# Nanobody variants against a Synergistota endonuclease

Target, an endonuclease from Synergistota (possibly a single domain): MLIAMDPGTEKFGWAVSGDAGDLILSGVSPIGDIDEWTKAVLRGDTGFLEERAVERSAVPYSFSFPGFVIAGSGTGSSECIGRLVSSGLRVEKVPESFSTLRGRDLYWRIHPPRGFRRLVPKGLLIPPRDVDDLAAWSLILDYICSKKEVSCNKVRGGIGGIQDA

Starting nanobody, numbered sequentially along the chain: QVQLQESGGGLVQAGGSLRLSCAASGRTGGTNTMGWFRQAPGKEREFVAAIFLILDSTNYADSVKGRFTISRDNAKNTVYLQMNSLKPEDTAVYYCAAFTFSGRPSGYTYWGQGTQVTVSS

Computed backbone of the complex, before any changes:
């Protein structure tokens, strides 16, 4: 499994995926939850994570902590990363050079626009919620792409209906 | 409302090969993972292979690694399972699955009807 956090000042996004990068769980949590979130990750407390998830895949899974958390290394991340490390998490930083897999794009990828929204240009579509959790998922995708030396843009193809929706 | 149709099953000699196809239709836009599962008589359905469509990254059951390959057609709603070096133990009904996020409390799993693969010695 892979786990990522998108740090923020008031809240943070988090995501859990399989080794292939397929999203399993994701959520957006207040910054005050970071210590309990860290404990849940270290203990494999899936009940805690699922209760706070805003996205949950149908894919069956068994939680397996990978020994580290992937984190964004952008502006304002140092305090959040410091709290993770102080709580006993090893952190792998990911450069933001693959920002093209933004949380908004991923939202519409897993929740394709329906009805009249299919007529709205993609640049004007705003998700109905904050997508910090999907930004965290994009860090997992960037991590995998960096290991394979393949741009995430080159692998954004899908089943035809997925791209056209 | 994803509909899945498997094809390509049949009878084959041990050591032979088959290629299964799974055609997806309906509202496929929310599908980002597809896979193959199999069920032998009297056994539980077991995982075979999956493909994550955003990265084309793959995952395999240990029992099929090096023999089976999951792939997809970039232009079509179709996923393939190339099965090489088939063994009698591979005899099962093979099911295509699609996994989505469009459900509560979680996404849905959509299943095909299955295709029989029989490997004779």
């Amino acid at each position: 499994m892979l786990i990522a956090m998108d740090p923020g000042t008031e809240k943070f996004g988090w995501a859990v995926s399989g080794d292939a990068g397929d999203l399993i769980l994701s959520g957006v949590s207040p910054i005050g939850d970071i210590d309990e979130w860290t404990k849940a990750v270290l203990r494999g407390d899936t009940g805690f994570l699922e209760e706070r998830a805003v996205e949950r895949s149908a894919v069956p899974y068994s939680f397996s902590f990978p020994g580290f958390v992937i984190a964004g290394s952008g502006t304002g991340s140092s305090e959040c990363i410091g709290r993770l490390v102080s709580s006993g998490l090893r952190v792998e930083k990911v450069p933001e050079s693959f920002s093209t897999l933004r949380g908004r794009d991923l939202y519409w990828r897993i929740h394709p626009p329906r009805g009249f929204r299919r007529l709205v240009p993609k640049g004007l579509l705003i998700p109905p919620r904050d997508v910090d959790d999907l930004a965290a998922w994009s860090l997992i995708l960037d991590y995998i792409c960096s290991k394979k030396e393949v741009s995430c843009n080159k692998v954004r193809g899908g089943i035809g209906g997925i791209q056209d929706a | 409302q994803v509909q899945l149709q498997e094809s390509g099953g049949g009878l084959v000699q041990a050591g032979g090969s088959l290629r299964l196809s799974c055609a997806a239709s309906g509202r496929t836009g929310g599908t980002n993972t597809m896979g193959w599962f199999r069920q032998a008589p009297g056994k539980e359905r077991e995982f075979v292979a999956a493909i994550f469509l955003i990265l084309d990254s793959t995952n395999y059951a240990d029992s099929v690694k090096g023999r089976f390959t999951i792939s997809r057609d970039n232009a079509k709603n179709t996923v393939y399972l190339q099965m090489n070096s088939l063994k009698p133990e591979d005899t099962a009904v093979y099911y295509c699955a699609a996994f989505t996020f469009s459900g509560r409390p979680s996404g849905y799993t959509y299943w095909g009807q299955g295709t029989q693969v029989t490997v004779s010695s």

Every structure and outcome described here was predicted by computation rather than measured.

## The CDR2 and CDR3 contact surfaces

With leucine in place of the binder's Phe52, in CDR2, the modelled interaction became weaker. Phenylalanine had packed against target Ala20, Gly21, Asp22, Trp137 and Leu141, whereas leucine kept only Gly21 and Asp22. The broad aromatic ring appeared to bridge the target's loop and its neighboring hydrophobic residues in a way leucine could not.

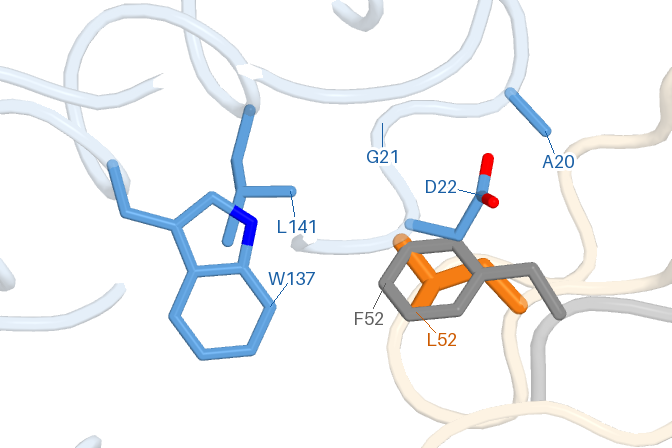
Leucine (orange) in place of binder Phe52 (gray), with target Ala20, Gly21, Asp22, Trp137 and Leu141 in blue. Throughout, dashed lines are the polar contacts of just the one model drawn; a bond that most other predictions lack is treated as absent in the text.

Histidine in place of the binder's Thr109, in CDR3, also weakened the modelled interaction. Histidine packed against target Ala58, which threonine had only grazed. Elsewhere, however, binder Met34 and Leu53 left target Ile159, and binder Ile54 traded target Arg109 for Ile159. The closer local contact brought no net benefit.

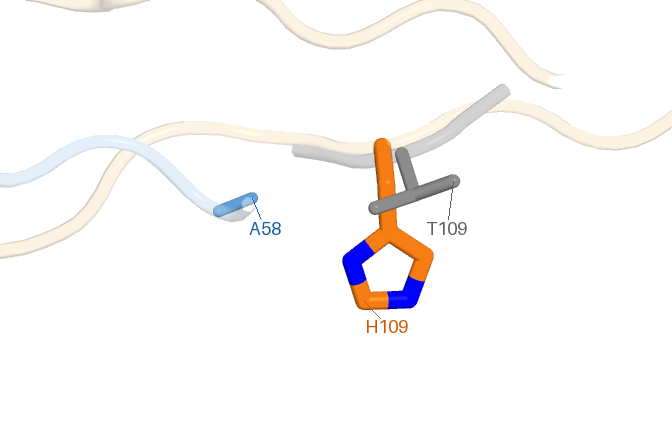
Histidine in place of binder Thr109, beside target Ala58.

Isoleucine in place of the binder's Ser102, in CDR3, gave a weaker modelled interaction. Serine had lightly touched target His111, while isoleucine found no consistent partner, and the binder's contacts with target Ile159 again disappeared. This position apparently offered little for a branched hydrophobic side chain to cover.

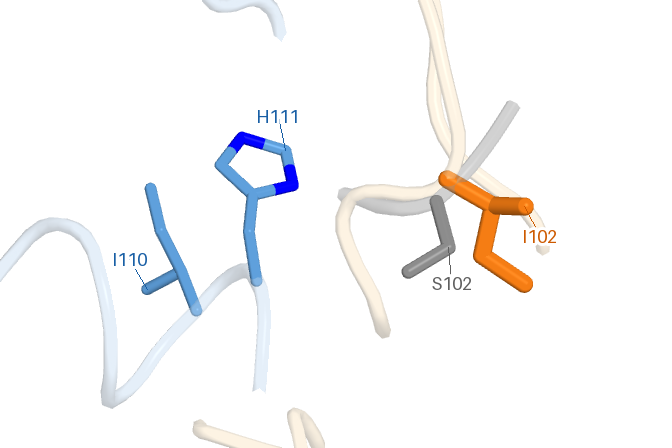
Isoleucine in place of binder Ser102, with target Ile110 and His111.

The next variant had methionine in place of the binder's Phe52, and its modelled interaction was far weaker. No reliable binding position emerged, so the new contacts could not be assessed. Methionine is hydrophobic but flexible, and may have been a poor substitute for a flat, rigid ring.

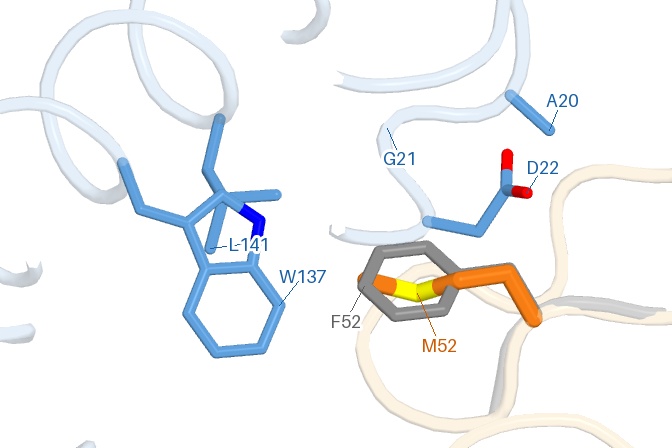
Methionine in place of binder Phe52, with target Ala20, Gly21, Asp22, Trp137 and Leu141.

Threonine in place of the binder's Ile54, in CDR2, made the modelled interaction weaker. Isoleucine had rested against target Arg109 and Trp137, but threonine only brushed Arg109, Leu141, Val155 and Arg156. Although binder Gly29 and Phe99 gained contacts elsewhere, the smaller, more polar residue probably covered this hydrophobic surface less well.

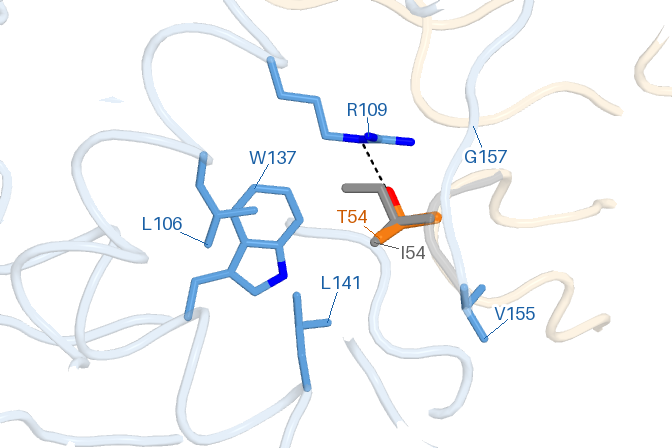
Threonine in place of binder Ile54, with target residues including Arg109, Trp137, Leu141 and Val155.

With glycine in place of the binder's Phe52, the modelled interaction was again weaker. Lacking a side chain, glycine kept none of the ring's packing, which likely accounted for the decline. The contacts did not explain why methionine had fared worse still.

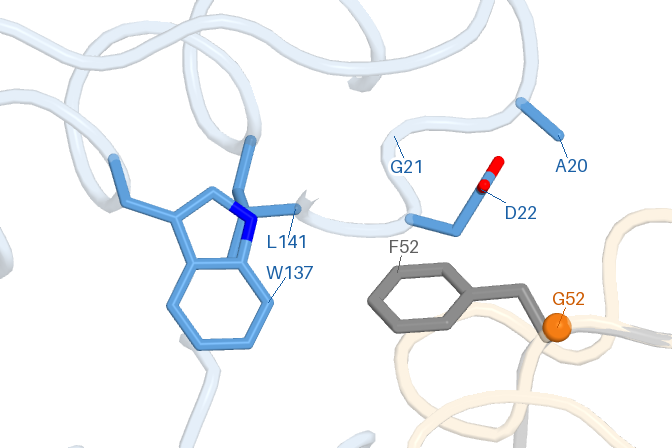
Glycine in place of binder Phe52, with target Ala20, Gly21, Asp22, Trp137 and Leu141.

One variant combined isoleucine in place of the binder's Thr31, valine in place of Leu55 and phenylalanine in place of Ser57. Its modelled interaction was much weaker, and its placement on the target was uncertain. In the incumbent, still the starting design, Thr31 had no steady partner, Leu55 packed against target Leu141 and Ile144, and Ser57 hydrogen-bonded to the backbone of target Ala20. Shortening Leu55 or losing that bond could have mattered, but the effects could not be separated.

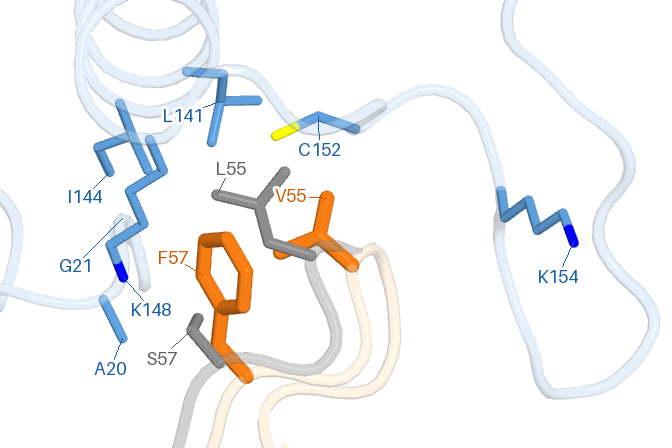
Valine and phenylalanine in place of binder Leu55 and Ser57, with target residues including Ala20, Leu141 and Ile144.

## Around the target's Arg56 strand and Ala20 loop

Arginine in place of the binder's Ser106, in CDR3, left the modelled interaction essentially unchanged. Serine had packed against target Arg56, which the arginine barely reached, while the backbone of binder Gly103 gained a hydrogen bond to that same residue. Loss and gain may have offset each other, and the incumbent stayed.

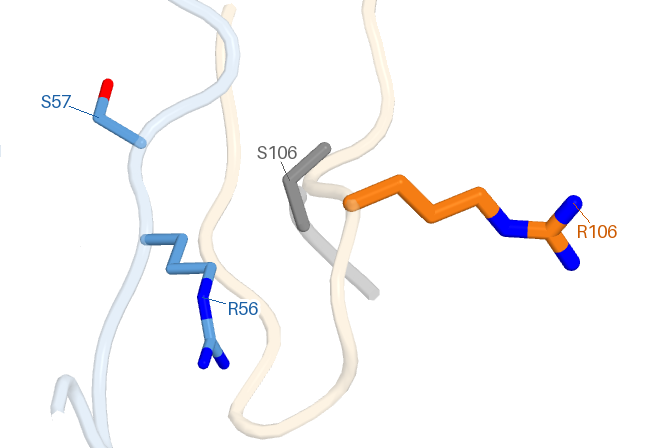
Arginine in place of binder Ser106, with target Arg56 and Ser57.

Threonine in place of the binder's Ser57, in CDR2, strengthened the modelled interaction, and this variant became the incumbent. Threonine preserved the packing and hydrogen bond with target Ala20 and also reached target Lys148. Its extra methyl group plausibly added contact without sacrificing the hydroxyl. Binder Asn32 gained packing against target Arg109. The contacts with target Ile159 vanished here too, so their loss alone was unlikely to explain the earlier declines.

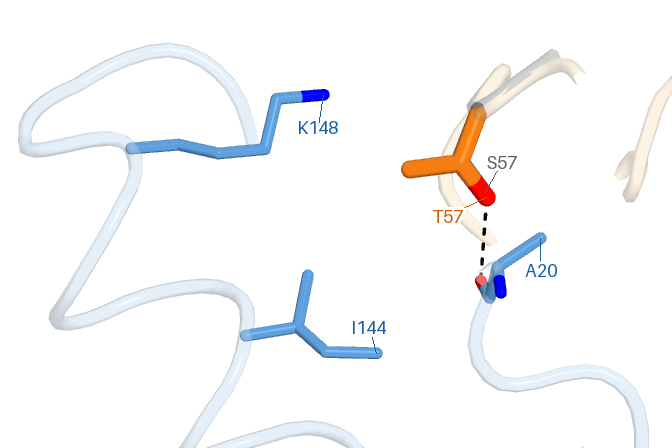
Threonine in place of binder Ser57, with target Ala20, Ile144 and Lys148.

Tryptophan in place of the binder's Asn32, isoleucine in place of Ser102 and aspartate in place of Gly107 together made the modelled interaction far weaker. No dependable complex was predicted. Asn32 had hydrogen-bonded to target Arg109, Ser102 had grazed target Arg56, and Gly107 had paired with the Arg56 backbone. Added bulk or charge might have disrupted these contacts, though no single mutation could be blamed.

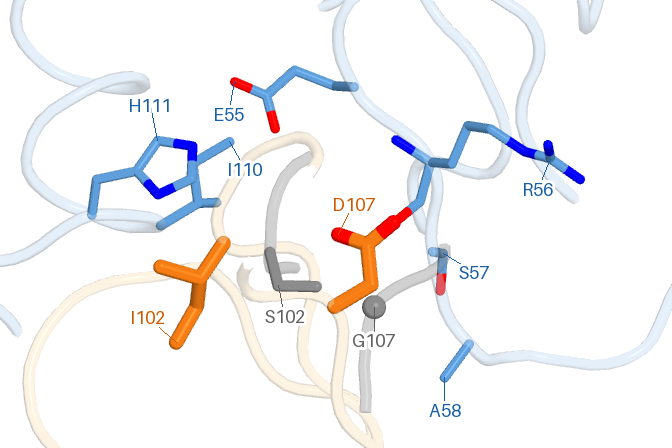
Isoleucine and aspartate in place of binder Ser102 and Gly107, laid onto the earlier design's pose, with target residues including Glu55, Arg56 and Ser57.

Another variant carried asparagine in place of the binder's Thr28, phenylalanine in place of Thr57 and tyrosine in place of Ser106, and the modelled interaction weakened. Phenylalanine packed against target Ala20, Ile144 and Lys148 but could not form the hydrogen bond to Ala20. Tyrosine lay against target Arg56, and asparagine grazed target Arg114 instead of Asp164. The binder also shifted: its Asn32 left target Arg109 for Leu23 and Ser57, and its Leu55 lost target Ile144. Any of these changes could have contributed.

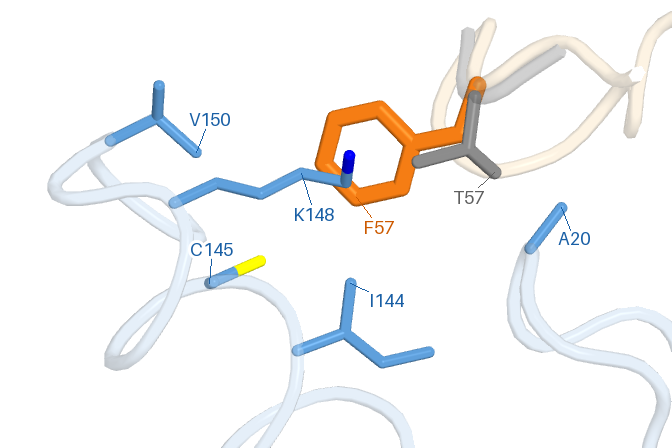
Phenylalanine in place of binder Thr57, with target residues including Ala20, Ile144 and Lys148.

## CDR3 and the edges of the interface

Asparagine in place of the binder's Thr109 produced a weaker modelled interaction. Both residues only skimmed target Ala58. Binder Asn32 stopped packing against target Arg109, but the local contacts offered no clear explanation.

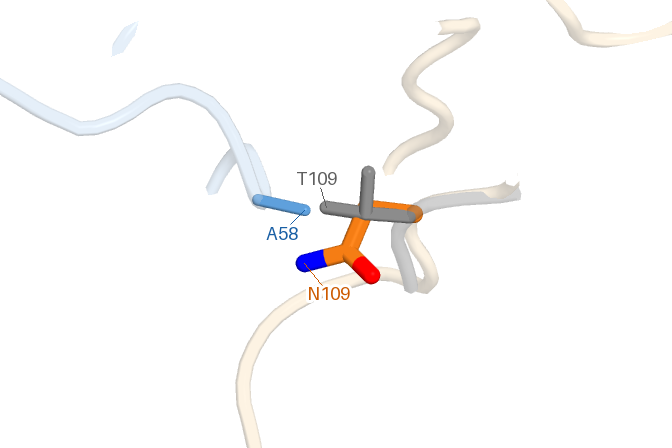
Asparagine in place of binder Thr109, beside target Ala58.

With alanine in place of the binder's Pro105, in CDR3, the modelled interaction grew stronger, and the mutation joined Thr57 in the incumbent. The proline backbone had hydrogen-bonded to target Arg56, which alanine scarcely touched. The gains lay in CDR1, where binder Thr28 packed against target Ile162 and bonded to the Gln163 backbone, and the backbone of binder Thr31 replaced Asn32 in bonding to target Arg109. Relaxing proline's constraint may have let the loops settle differently.

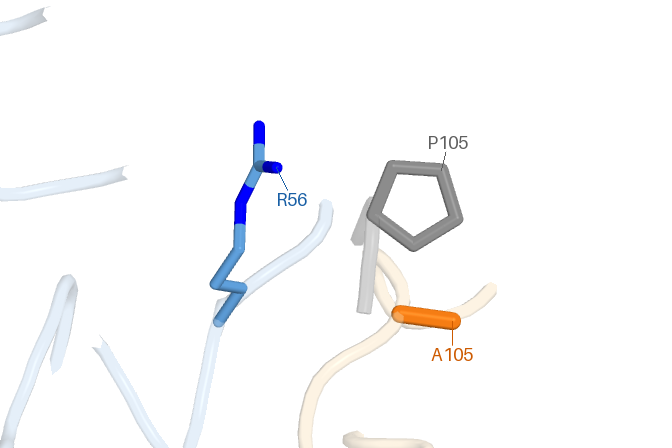
Alanine in place of binder Pro105, beside target Arg56.

Glutamate in place of the binder's Thr109 weakened the modelled interaction. The marginal contact with target Ala58 persisted, and the contacts did not account for the result. Since histidine and asparagine had also done worse, the compact, branched threonine may have helped to support the binder's own loop.

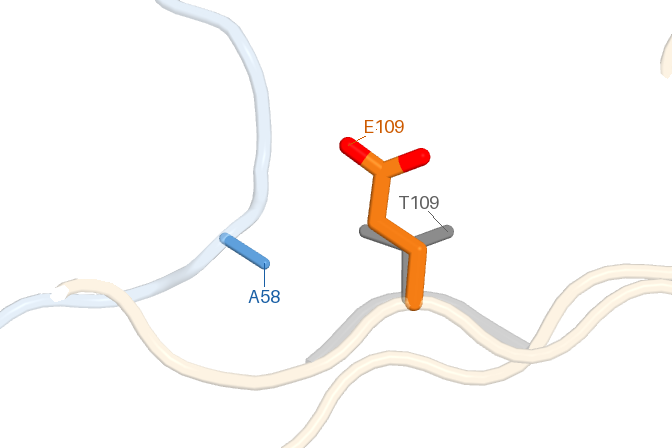
Glutamate in place of binder Thr109, beside target Ala58.

The modelled interaction also became weaker with tyrosine in place of the binder's Thr57. Tyrosine packed against target Ala20 and Lys148 but lost the hydrogen bond to the Ala20 backbone. As the phenylalanine variants had hinted, a hydroxyl close to the main chain seemed more useful here than an aromatic surface.

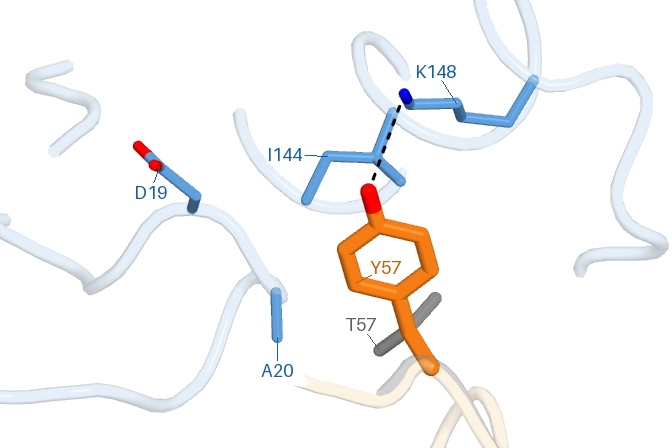
Tyrosine in place of binder Thr57, with target Asp19, Ala20, Ile144 and Lys148.

A variant with isoleucine in place of the binder's Phe101, proline in place of Ala105 and arginine in place of Ser106 gave a stronger modelled interaction. It became the incumbent, thereby restoring the original proline. Isoleucine kept the ring's packing against target Leu23, Glu55, Ser57 and Ile110, though not Arg56. Arginine retained serine's hydrogen bond to the target Ser57 backbone, packed against target Arg56 and formed a salt bridge with target Glu50. Proline, like alanine, barely met the target. Backbone bonding also rearranged, with binder Ser102 now pairing with target Arg56 and binder Arg104 releasing target Val54. Arginine alone had made no difference in an earlier background, so the gain could be credited only to the combination.

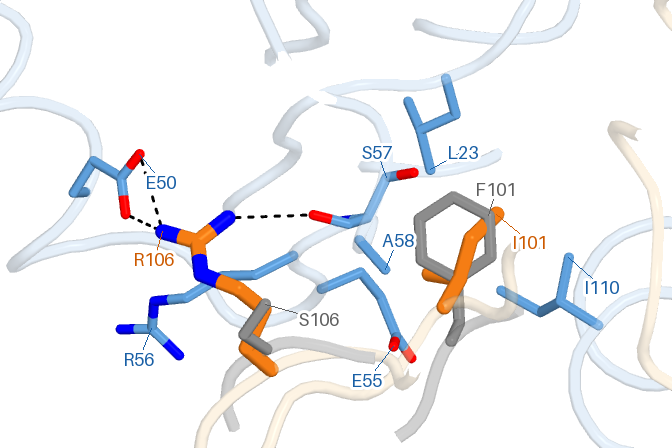
Isoleucine and arginine in place of binder Phe101 and Ser106, with target residues including Leu23, Glu50, Arg56 and Ile110.

Glutamine in place of the binder's Ser102 had no appreciable effect on the modelled interaction and was not retained. Both residues paired with target Arg56 through the backbone, which probably explained why another polar side chain was tolerated.

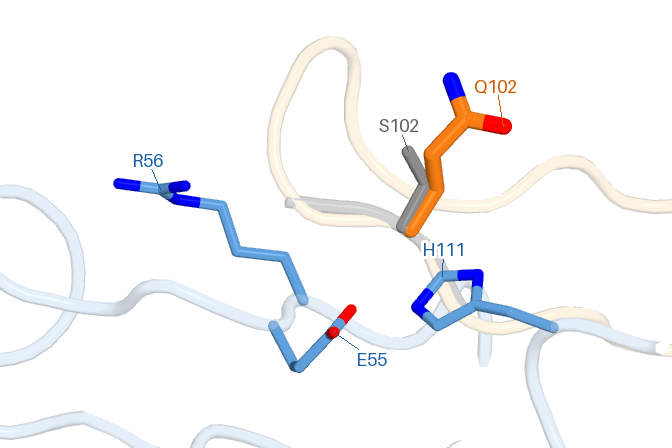
Glutamine in place of binder Ser102, with target Glu55, Arg56 and His111.

With leucine in place of the binder's Thr28, in CDR1, the modelled interaction held level, and the incumbent remained. Threonine had barely touched target Ile159, whereas leucine packed against target Ile162, Gln163 and Asp164 and hydrogen-bonded to Asp164 through its backbone. Binder Gly26 and Gly29 added further bonds nearby. These contacts involved the end of the target chain, which may be too mobile to provide much anchorage.

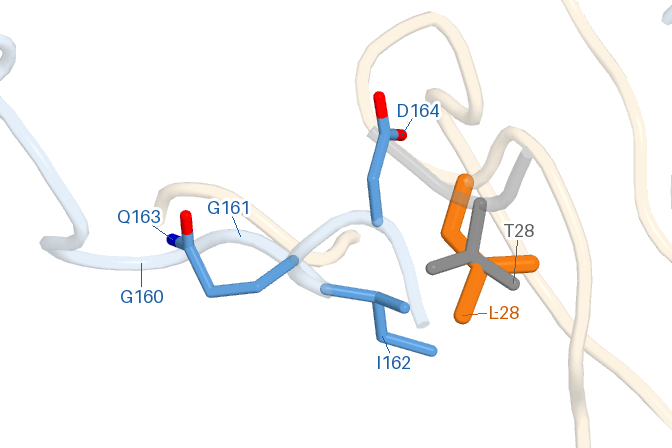
Leucine in place of binder Thr28, with target Gly160, Gly161, Ile162, Gln163 and Asp164.

## The interface as a whole

The best design carried threonine in place of Ser57, isoleucine in place of Phe101 and arginine in place of Ser106. Its modelled interaction was far stronger than that of the starting nanobody, and its interface was predicted with confidence.

Final nanobody: QVQLQESGGGLVQAGGSLRLSCAASGRTGGTNTMGWFRQAPGKEREFVAAIFLILDTTNYADSVKGRFTISRDNAKNTVYLQMNSLKPEDTAVYYCAAFTISGRPRGYTYWGQGTQVTVSS

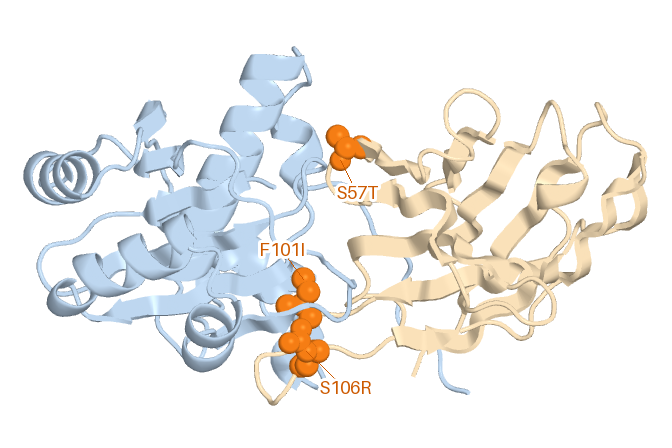
The final complex, with the target in pale blue, the binder in pale orange and side chains that differ from the start as orange spheres.

In CDR2, the predictions favored hydrophobic coverage of target Trp137, Leu141 and Ile144. This came from an aromatic ring at binder position 52 and large aliphatic residues at 54 and 55, although Leu55 was never varied alone. Position 57 did best with a small hydroxyl-bearing residue, preferably threonine, bonded to the target Ala20 backbone.

In CDR3, they favored backbone pairing of binder Thr100, Ser102 and Gly107 with target Ala58 and Arg56. Hydrophobic packing accompanied it, with binder Phe99 against target Ala58, Val59 and Pro60, and binder Ile101 against target Leu23 and Ile110. An arginine at binder position 106 that reached target Glu50 was favored as part of that arrangement.

The predictions argued against replacing the binder's Phe52 or Thr109, placing a smaller polar residue at 54, or introducing an aromatic ring at 57 or isoleucine at 102. Extra contacts with the target's tail brought no predicted benefit by themselves.